# Side-chain replacements in a nanobody designed against an Actinomycetes histidine kinase

The target is a histidine kinase from Actinomycetes, possibly a single domain of it.

Target sequence: MIDELRRLVHGMMPAALLERGLVAATEDLVDRVPIPTDLDVDAAADRLPPAVESTAYFVVAESLANAVKHARASALAVRLGRVDGLLRIEVRDDGVGGARIGGRGLRGMADRVDALGGQLSVDSPLDQGTRIVADVPCGS

Starting nanobody, numbered sequentially along the chain: QVQLQESGGGLVQAGGSLRLSCAVSGITFDDADMYWYRQAPGKQRELVAIILSGGSTIYADSAKGRFTISRDNTKNTVYLQMDNLKPEDTAVYYCNADLDDEQYWGQGTQVTVSS

Predicted starting complex, target first:
């Protein structure tokens, strides 16, 4: 399960992302997660430039995989929203926190978000879960 | 001998700005990931910002929109620009370098934000 998610993220974009867009691909990801996951998606978070959609998908997939592998969480939440010309991607868990930022997944997220002129934020206090937020410029 | 020397701390009124610097010697700075942490009295040390060796940045939520981390590889120096400072930003700020799974810490610089 975790290995399957990571292969998808690192290998290639899934057919759902290419054919049906970010919202549908995110729904498919959430359906595969073995932890109860709340998904809240803004209708405007679809039909975005391919680079923005692929980056958002990577952030969600990698954040979910990290939560499943490391957090010992009982609940996850994913939010996709469009705010002031930015796509905001938020993934949150109620797990153990204390995430090591130098991990390969977080570096990959940071590099992709930065390449698009965006900003990645992480809060992971011990015993209070992890919250990852990416803001990616998406045009008008 | 690896040395990290922070500077630029001090006393500032709320709403003000400070720029912290951390000069690094004794490692290959261009290959290091650079961190700023802070620790207020009685609290855990917490992440503020990261700049990776490739230049990508990550911020804590409390720093987002107010703080900017940057690096100058020609001077082996990492910076933290802190704007719109609040009393809750009062802490000792620590520079940290991560290279090849080895971590190096500075001694810290005090930032005090008064009302």
């Amino acid at each position: 399960m975790i290995d399957e998610l990571r292969r998808l993220v690192h290998g290639m974009m899934p057919a759902a992302l290419l054919e049906r867009g970010l919202v549908a691909a995110t729904e498919d990801l959430v359906d595969r997660v073995p932890i109860p996951t709340d998904l809240d998606v803004d209708a405007a978070a679809d039909r975005l430039p391919p680079a923005v959609e692929s980056t958002a998908y990577f952030v969600v997939a990698e954040s979910l995989a990290n939560a499943v592998k490391h957090a010992r969480a009982s609940a996850l939440a994913v939010r996709l929203g469009r705010v002031d010309g930015l796509l905001r991607i938020e993934v949150r868990d109620d797990g153990v926190g204390g995430a090591r930022i130098g991990g390969r997944g977080l570096r990959g997220m940071a590099d992709r978000v930065d390449a698009l002129g965006g900003q990645l934020s992480v809060d992971s206090p011990l015993d209070q879960g992890t919250r990852i937020v990416a803001d990616v410029p998406c045009g008008s | 001998q690896v040395q990290l020397q922070e500077s630029g701390g001090g006393l500032v009124q709320a709403g003000g700005s400070l720029r912290l610097s951390c000069a690094v010697s004794g490692i290959t700075f261009d290959d290091a990931d650079m961190y700023w942490y802070r620790q207020a009295p009685g609290k855990q040390r917490e992440l503020v910002a990261i700049i990776l060796s490739g230049g990508s940045t990550i911020y804590a939520d409390s720093a987002k929109g107010r703080f900017t981390i940057s690096r100058d590889n020609t001077k082996n120096t990492v910076y933290l620009q802190m704007d719109n400072l609040k009393p809750e930003d009062t802490a000792v700020y620590y520079c940290n370098a991560d290279l090849d799974d080895e971590q190096y810490w500075g001694q810290g610089t005090q930032v005090t934000v008064s009302s």

All structures and binding effects here come from computation, not measurement.

## p.Gly55Arg

Problem: How does p.Gly55Arg affect the predicted favourability of binding?

Solution: It is essentially unaffected. Neither glycine nor arginine at this CDR2 position makes steady contact with the target. The starting design remains the baseline.

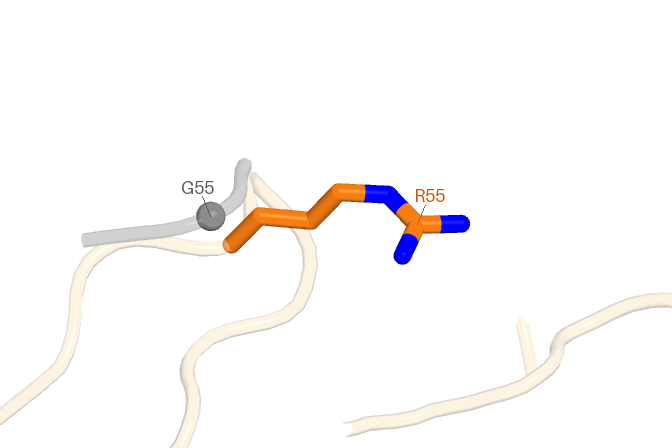
Binder replacement p.Gly55Arg, with the old side chain gray and the new one orange; target residues, blue in close-ups, are too distant to appear. Here and below, any dashes link polar atoms that lie close in one sampled model; some don't hold up in repeat predictions, and the text doesn't count them.

## p.Tyr59Met

Problem: Would p.Tyr59Met hurt the binder's modelled grip?

Solution: No, it would improve it. Like tyrosine, this CDR2 methionine rests against target Gln119 and forms backbone-to-backbone hydrogen bonds with Leu120 and Val122. Binder Thr57 gains a backbone hydrogen bond to Gln119, while binder Asp61 and Lys64 lose close packing with target Asp123 and Gln119, respectively. These shifts do not clearly explain the gain. The mutant becomes the baseline.

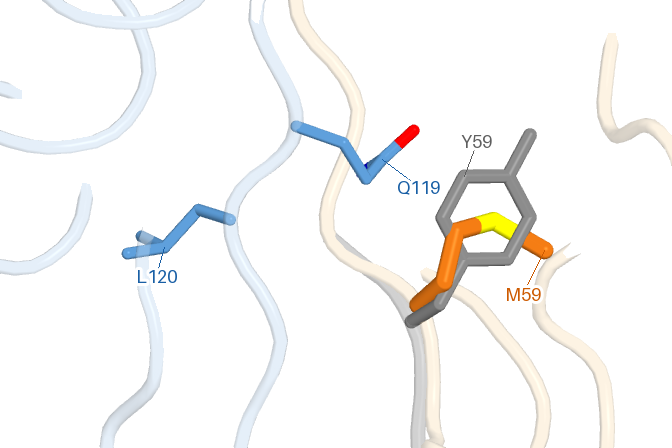
Replacement p.Tyr59Met beside target Gln119 and Leu120.

## p.Thr57Pro

Problem: Is predicted binding preserved, improved or reduced following p.Thr57Pro?

Solution: Reduced. This CDR2 position trades its backbone hydrogen bond to target Gln119 for contact with Asp114. Proline lacks an amide hydrogen and restricts the backbone, either of which may contribute. Threonine stays.

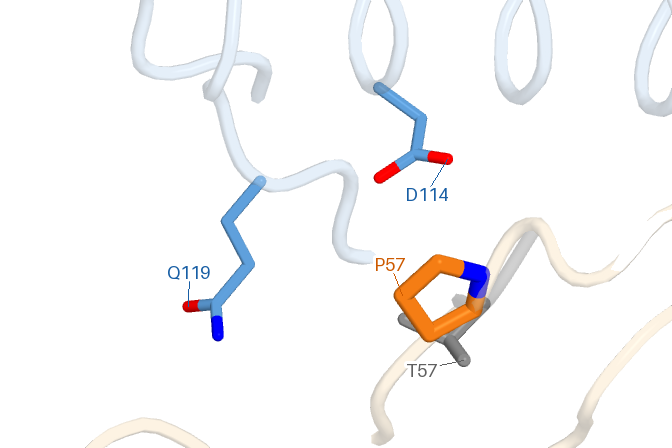
Replacement p.Thr57Pro with target Asp114 and Gln119.

## p.Asp33Gly

Problem: With p.Asp33Gly, is the binder expected to hold on more firmly?

Solution: No, far less firmly. Binder Asp33, in CDR1, forms a salt bridge with Arg107 on a target helix. With glycine, no reliable bound arrangement emerges, suggesting that this charge pair is an anchor. Aspartate stays.

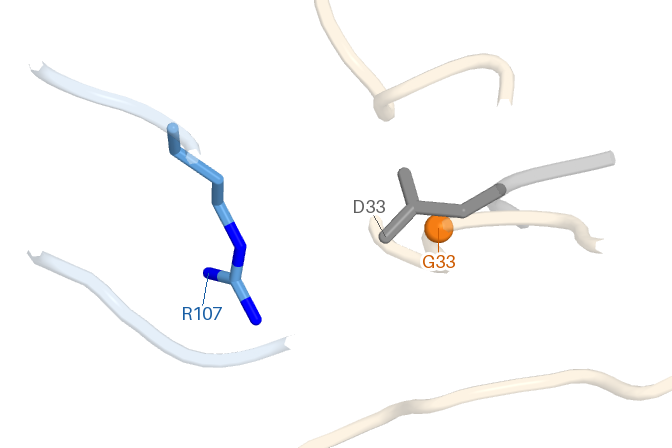
Replacement p.Asp33Gly near target Arg107.

## p.Leu52Asn

Problem: What does p.Leu52Asn do to the computed favourability of binding?

Solution: It falls sharply. Leu52, in the binder's CDR2, lies against target Arg107, whereas the asparagine mutant cannot be placed with confidence. A polar amide is probably a poor partner for arginine's hydrocarbon stem. The baseline stands.

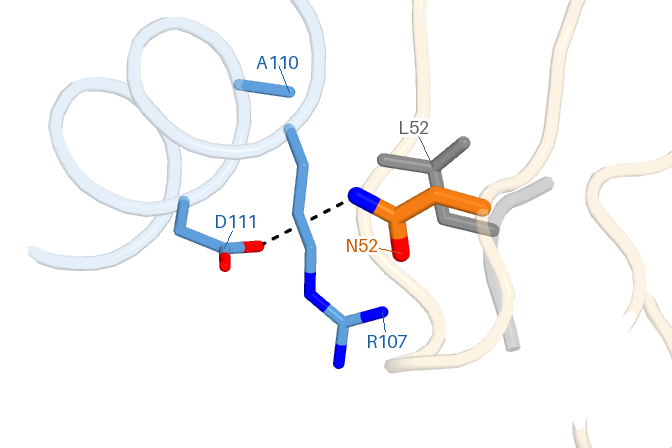
Replacement p.Leu52Asn with target Arg107, Ala110 and Asp111.

## p.Gly54Leu

Problem: Would p.Gly54Leu weaken the predicted grip?

Solution: Yes, greatly. Neither residue touches the target consistently, so contacts offer no explanation. CDR2 may need a backbone shape here that glycine adopts more easily. Glycine stays.

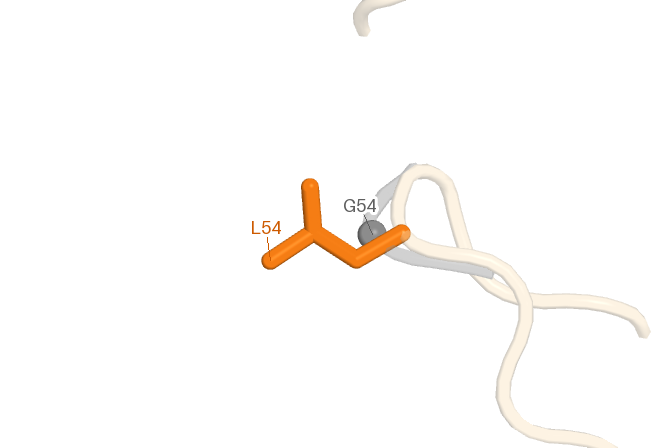
Replacement p.Gly54Leu, with no target residue near enough to show.

## p.Ser56Lys

Problem: Does p.Ser56Lys preserve, improve or reduce modelled binding?

Solution: It reduces it severely. Binder Ser56, in CDR2, hydrogen-bonds to target Asp111 and nestles against Ala110 and Asp114. Lysine might seem suited to these acids, yet it yields no dependable complex, perhaps for lack of room. Serine stays.

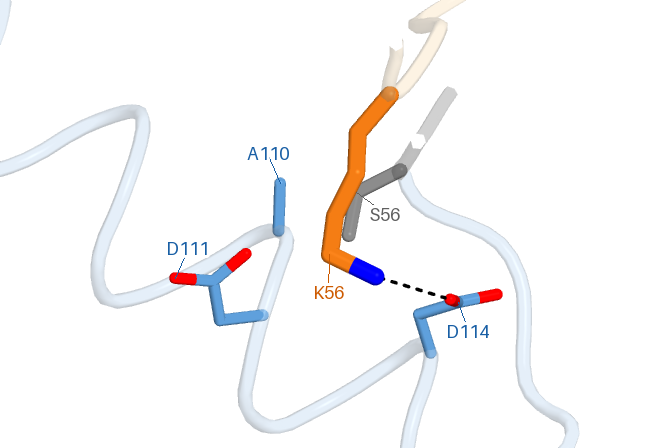
Replacement p.Ser56Lys with target Ala110, Asp111 and Asp114.

## p.Leu52Phe

Problem: Is a binder carrying p.Leu52Phe predicted to hold on more firmly?

Solution: Yes, more firmly. Phenylalanine keeps leucine's contact with target Arg107 and also reaches Gly102 and Ala110. Its broader nonpolar surface probably outweighs the loss of binder Thr57's hydrogen bond to target Gln119. This mutant is the new baseline.

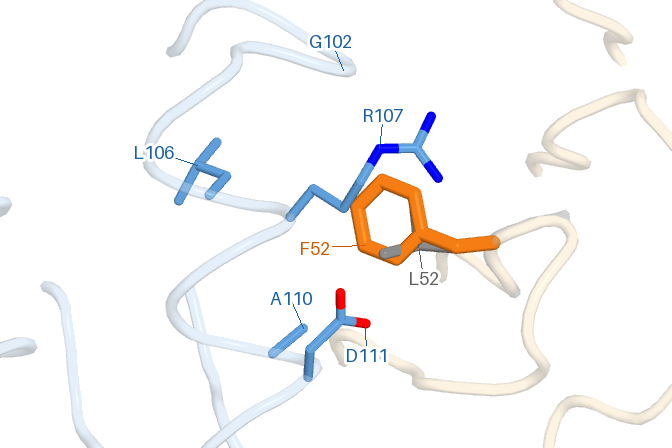
Replacement p.Leu52Phe among target Gly102, Leu106, Arg107, Ala110 and Asp111.

## p.Ile58Val

Problem: How does the predicted favourability of binding respond to p.Ile58Val?

Solution: It goes up. This CDR2 residue sits between a target helix and strand. Valine gives up isoleucine's contact with Ala110 but retains Leu106, Leu120, Ser121 and Val122, and binder Phe52 now reaches target Leu106. A smaller, still nonpolar side chain may let the surfaces settle together. Valine joins the baseline.

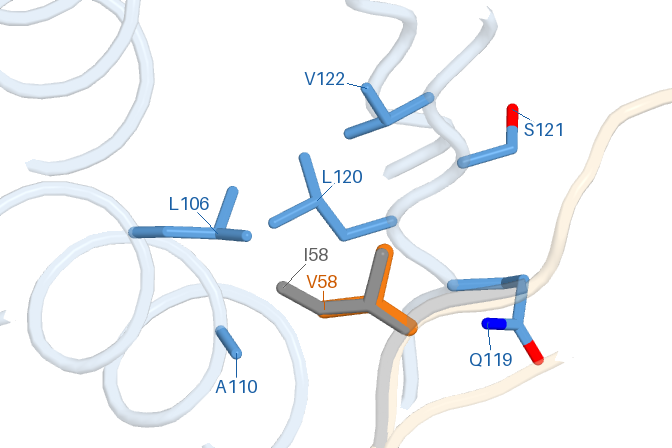
Replacement p.Ile58Val with target Leu106, Ala110 and Gln119 through Val122.

## p.Ser56Arg

Problem: Would p.Ser56Arg hurt the computed grip?

Solution: Yes, badly. Serine fits against target Ala110, Asp111 and Asp114 and hydrogen-bonds to Asp111, while arginine leaves the binder without a credible placement. As with lysine, bulk probably overrides favourable charge. Serine stays.

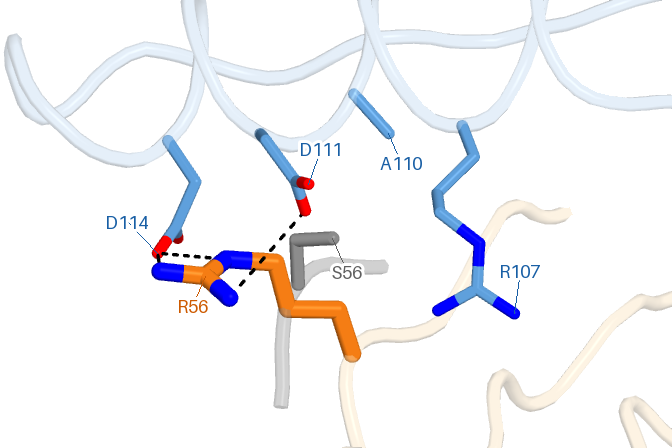
Replacement p.Ser56Arg with target Arg107, Ala110, Asp111 and Asp114.

## p.Phe52Asn

Problem: Is expected binding preserved, improved or reduced after p.Phe52Asn?

Solution: Greatly reduced. Phenylalanine covers target Leu106, Arg107 and Ala110, and asparagine again gives no trustworthy complex. This patch appears to need a sizeable hydrophobic partner. Phenylalanine stays.

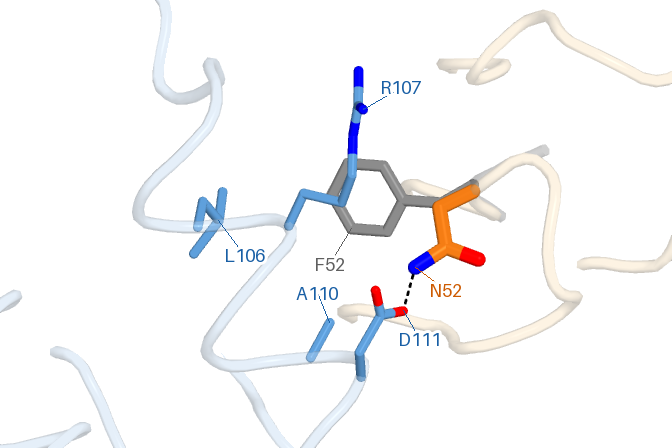
Replacement p.Phe52Asn with target Leu106, Arg107, Ala110 and Asp111.

## p.Asn96Arg

Problem: Given p.Asn96Arg, does the modelled binder hold on more firmly?

Solution: No, about as firmly as before. This CDR3 asparagine has no lasting target contact, whereas arginine hydrogen-bonds to the backbone of target Ile101. Ordering a long, flexible side chain may cost what the bond gains. The baseline is unchanged.

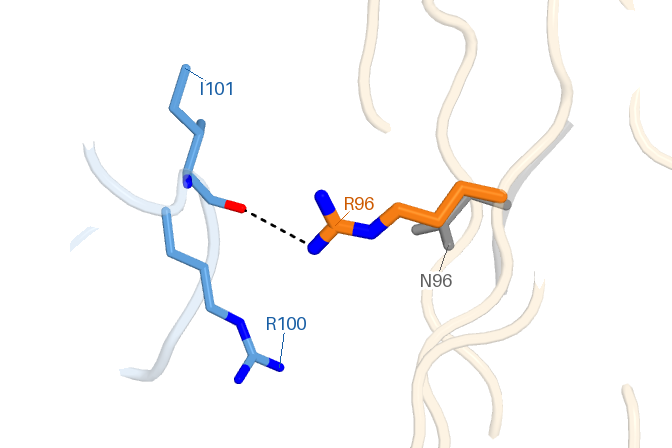
Replacement p.Asn96Arg near target Arg100 and Ile101.

## p.Val58Thr

Problem: How does p.Val58Thr affect the computed favourability of binding?

Solution: It drops steeply. Threonine keeps valine's contacts with target Leu120, Ser121 and Val122 but loses Leu106. Binder Ser53 also loses its hydrogen bond to target Arg107, and binder Met59 its contact with Gln119. Threonine is shaped much like valine, so the likely cause is its hydroxyl in a greasy site. Valine stays.

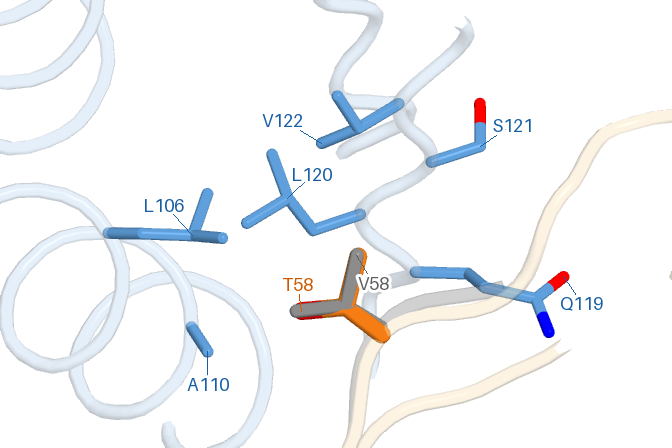
Replacement p.Val58Thr with target Leu106, Ala110 and Gln119 through Val122.

## p.Ser56Asn

Problem: Would p.Ser56Asn loosen the predicted grip?

Solution: Yes, considerably. Asparagine still hydrogen-bonds to target Asp111 and touches Asp114, but loses Ala110. Elsewhere, binder Tyr35 gains a hydrogen bond to target Arg100, and binder Leu47 parts from target Ile101. Even modest extra bulk seems to shift the binder unfavourably. Serine stays.

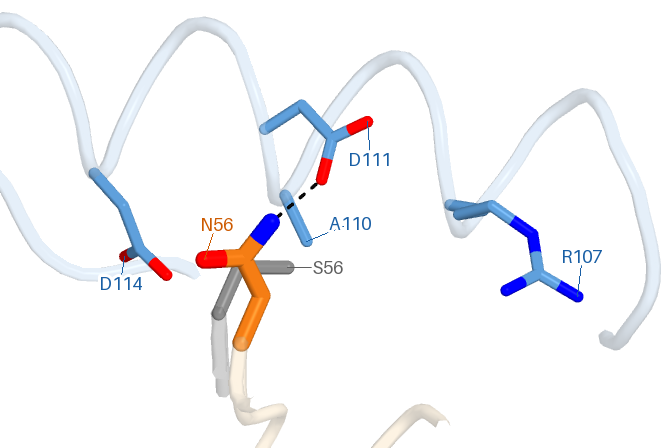
Replacement p.Ser56Asn with target Arg107, Ala110, Asp111 and Asp114.

## p.Tyr35Phe

Problem: Following p.Tyr35Phe, is modelled binding preserved, improved or reduced?

Solution: Preserved. This CDR1 tyrosine only grazes target Ile101 and Gly102, while phenylalanine rests against Gly102. The hydroxyl seems dispensable, but removing it brings no clear gain, so tyrosine stays.

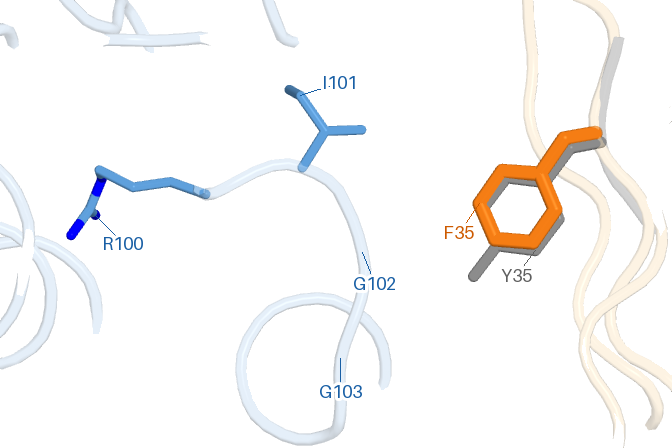
Replacement p.Tyr35Phe beside the target loop from Arg100 to Gly103.

## p.Tyr35His

Problem: With p.Tyr35His, is a firmer hold expected?

Solution: No, about the same hold. Histidine brushes target Ile101 but no longer Gly102, and binder Ile50 gains contact with Ile101. This marginal position apparently accepts different aromatic rings. The baseline stands.

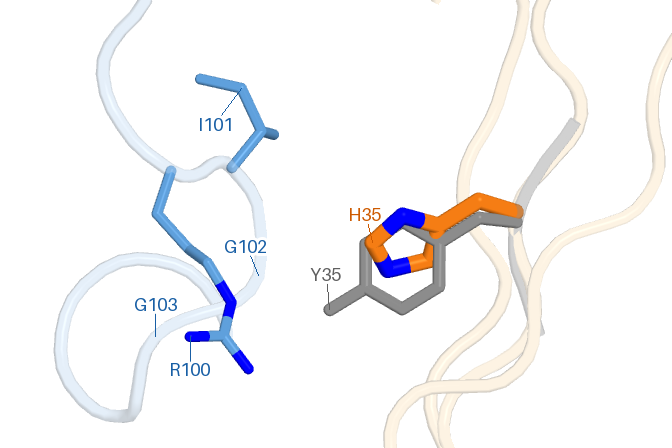
Replacement p.Tyr35His beside the target loop from Arg100 to Gly103.

## p.Ser56Lys with Phe52 and Val58

Problem: How does p.Ser56Lys affect the predicted favourability of binding in the current baseline?

Solution: It goes far down. Serine's hydrogen bond to target Asp111 and its fit against Ala110 and Asp114 again give way to an uncertain complex. The neighbouring replacements apparently open no room for lysine. Serine stays.

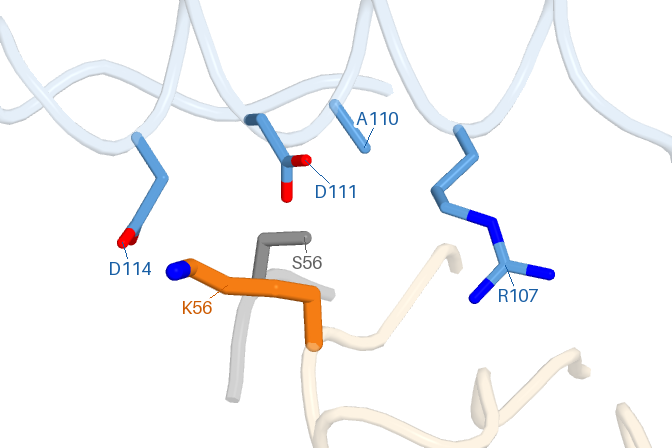
Replacement p.Ser56Lys with target Arg107, Ala110, Asp111 and Asp114.

## p.Ser53Asp

Problem: Would p.Ser53Asp hurt the modelled grip?

Solution: No, it should hold steady. This CDR2 position swaps a hydrogen bond with target Arg107 for a salt bridge. Binder Asp33 already pairs with that arginine, so another negative charge may add little. Serine stays.

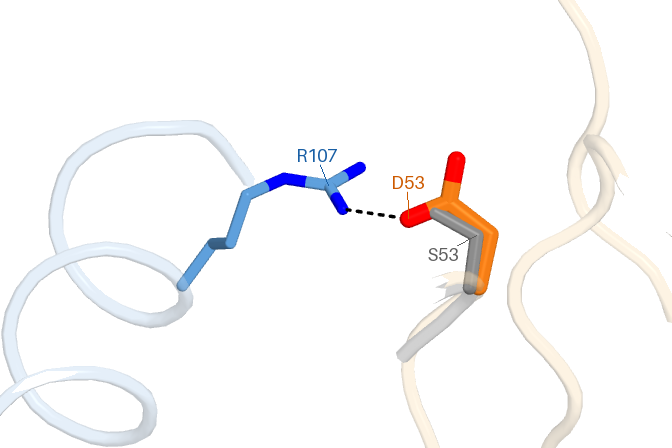
Replacement p.Ser53Asp beside target Arg107.

## The final design and what the target favours

The best design carries p.Tyr59Met, p.Leu52Phe and p.Ile58Val. It is predicted to bind far better than the start, with a confidently modelled interface.

Final sequence: QVQLQESGGGLVQAGGSLRLSCAVSGITFDDADMYWYRQAPGKQRELVAIIFSGGSTVMADSAKGRFTISRDNTKNTVYLQMDNLKPEDTAVYYCNADLDDEQYWGQGTQVTVSS

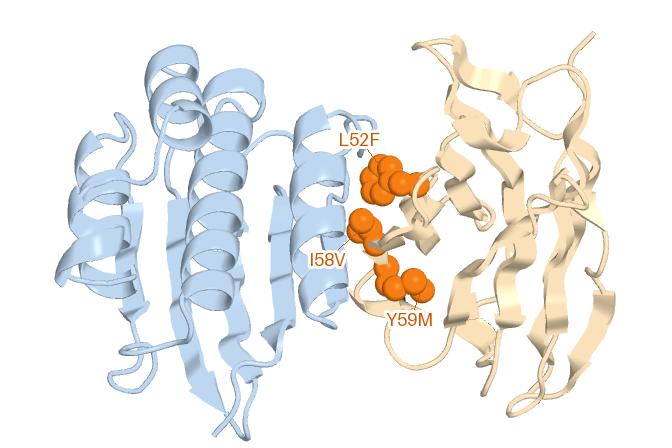
The final complex, with the target pale blue, the binder pale orange and side chains that differ from the start as orange spheres.

The predictions favour an interface centred on the binder's CDR2. Position 52 suits a large hydrophobic side chain, best phenylalanine among those tried, over target Leu106, Arg107 and Ala110. Position 58 suits small, nonpolar valine between target Leu106 and the Leu120 to Val122 strand. Methionine is preferred to tyrosine at 59, where the backbone pairs with that strand. Little serine at 56 fits against target Asp111, and an acid at 33 pairs with target Arg107.

Around this core, binder Asp61, Lys64 and Asp98 form salt bridges with target Arg131, Asp135 and Arg100, respectively, and binder Leu47 touches target Ile101, though no mutant tests these positions. Binder positions 35, 53, 55 and 96 tolerate the replacements tried without clear benefit.

The predictions argue against removing Asp33, placing polar side chains at 52 or 58, enlarging Ser56 even to match nearby charges, putting proline at 57, or exchanging Gly54 for bulky leucine.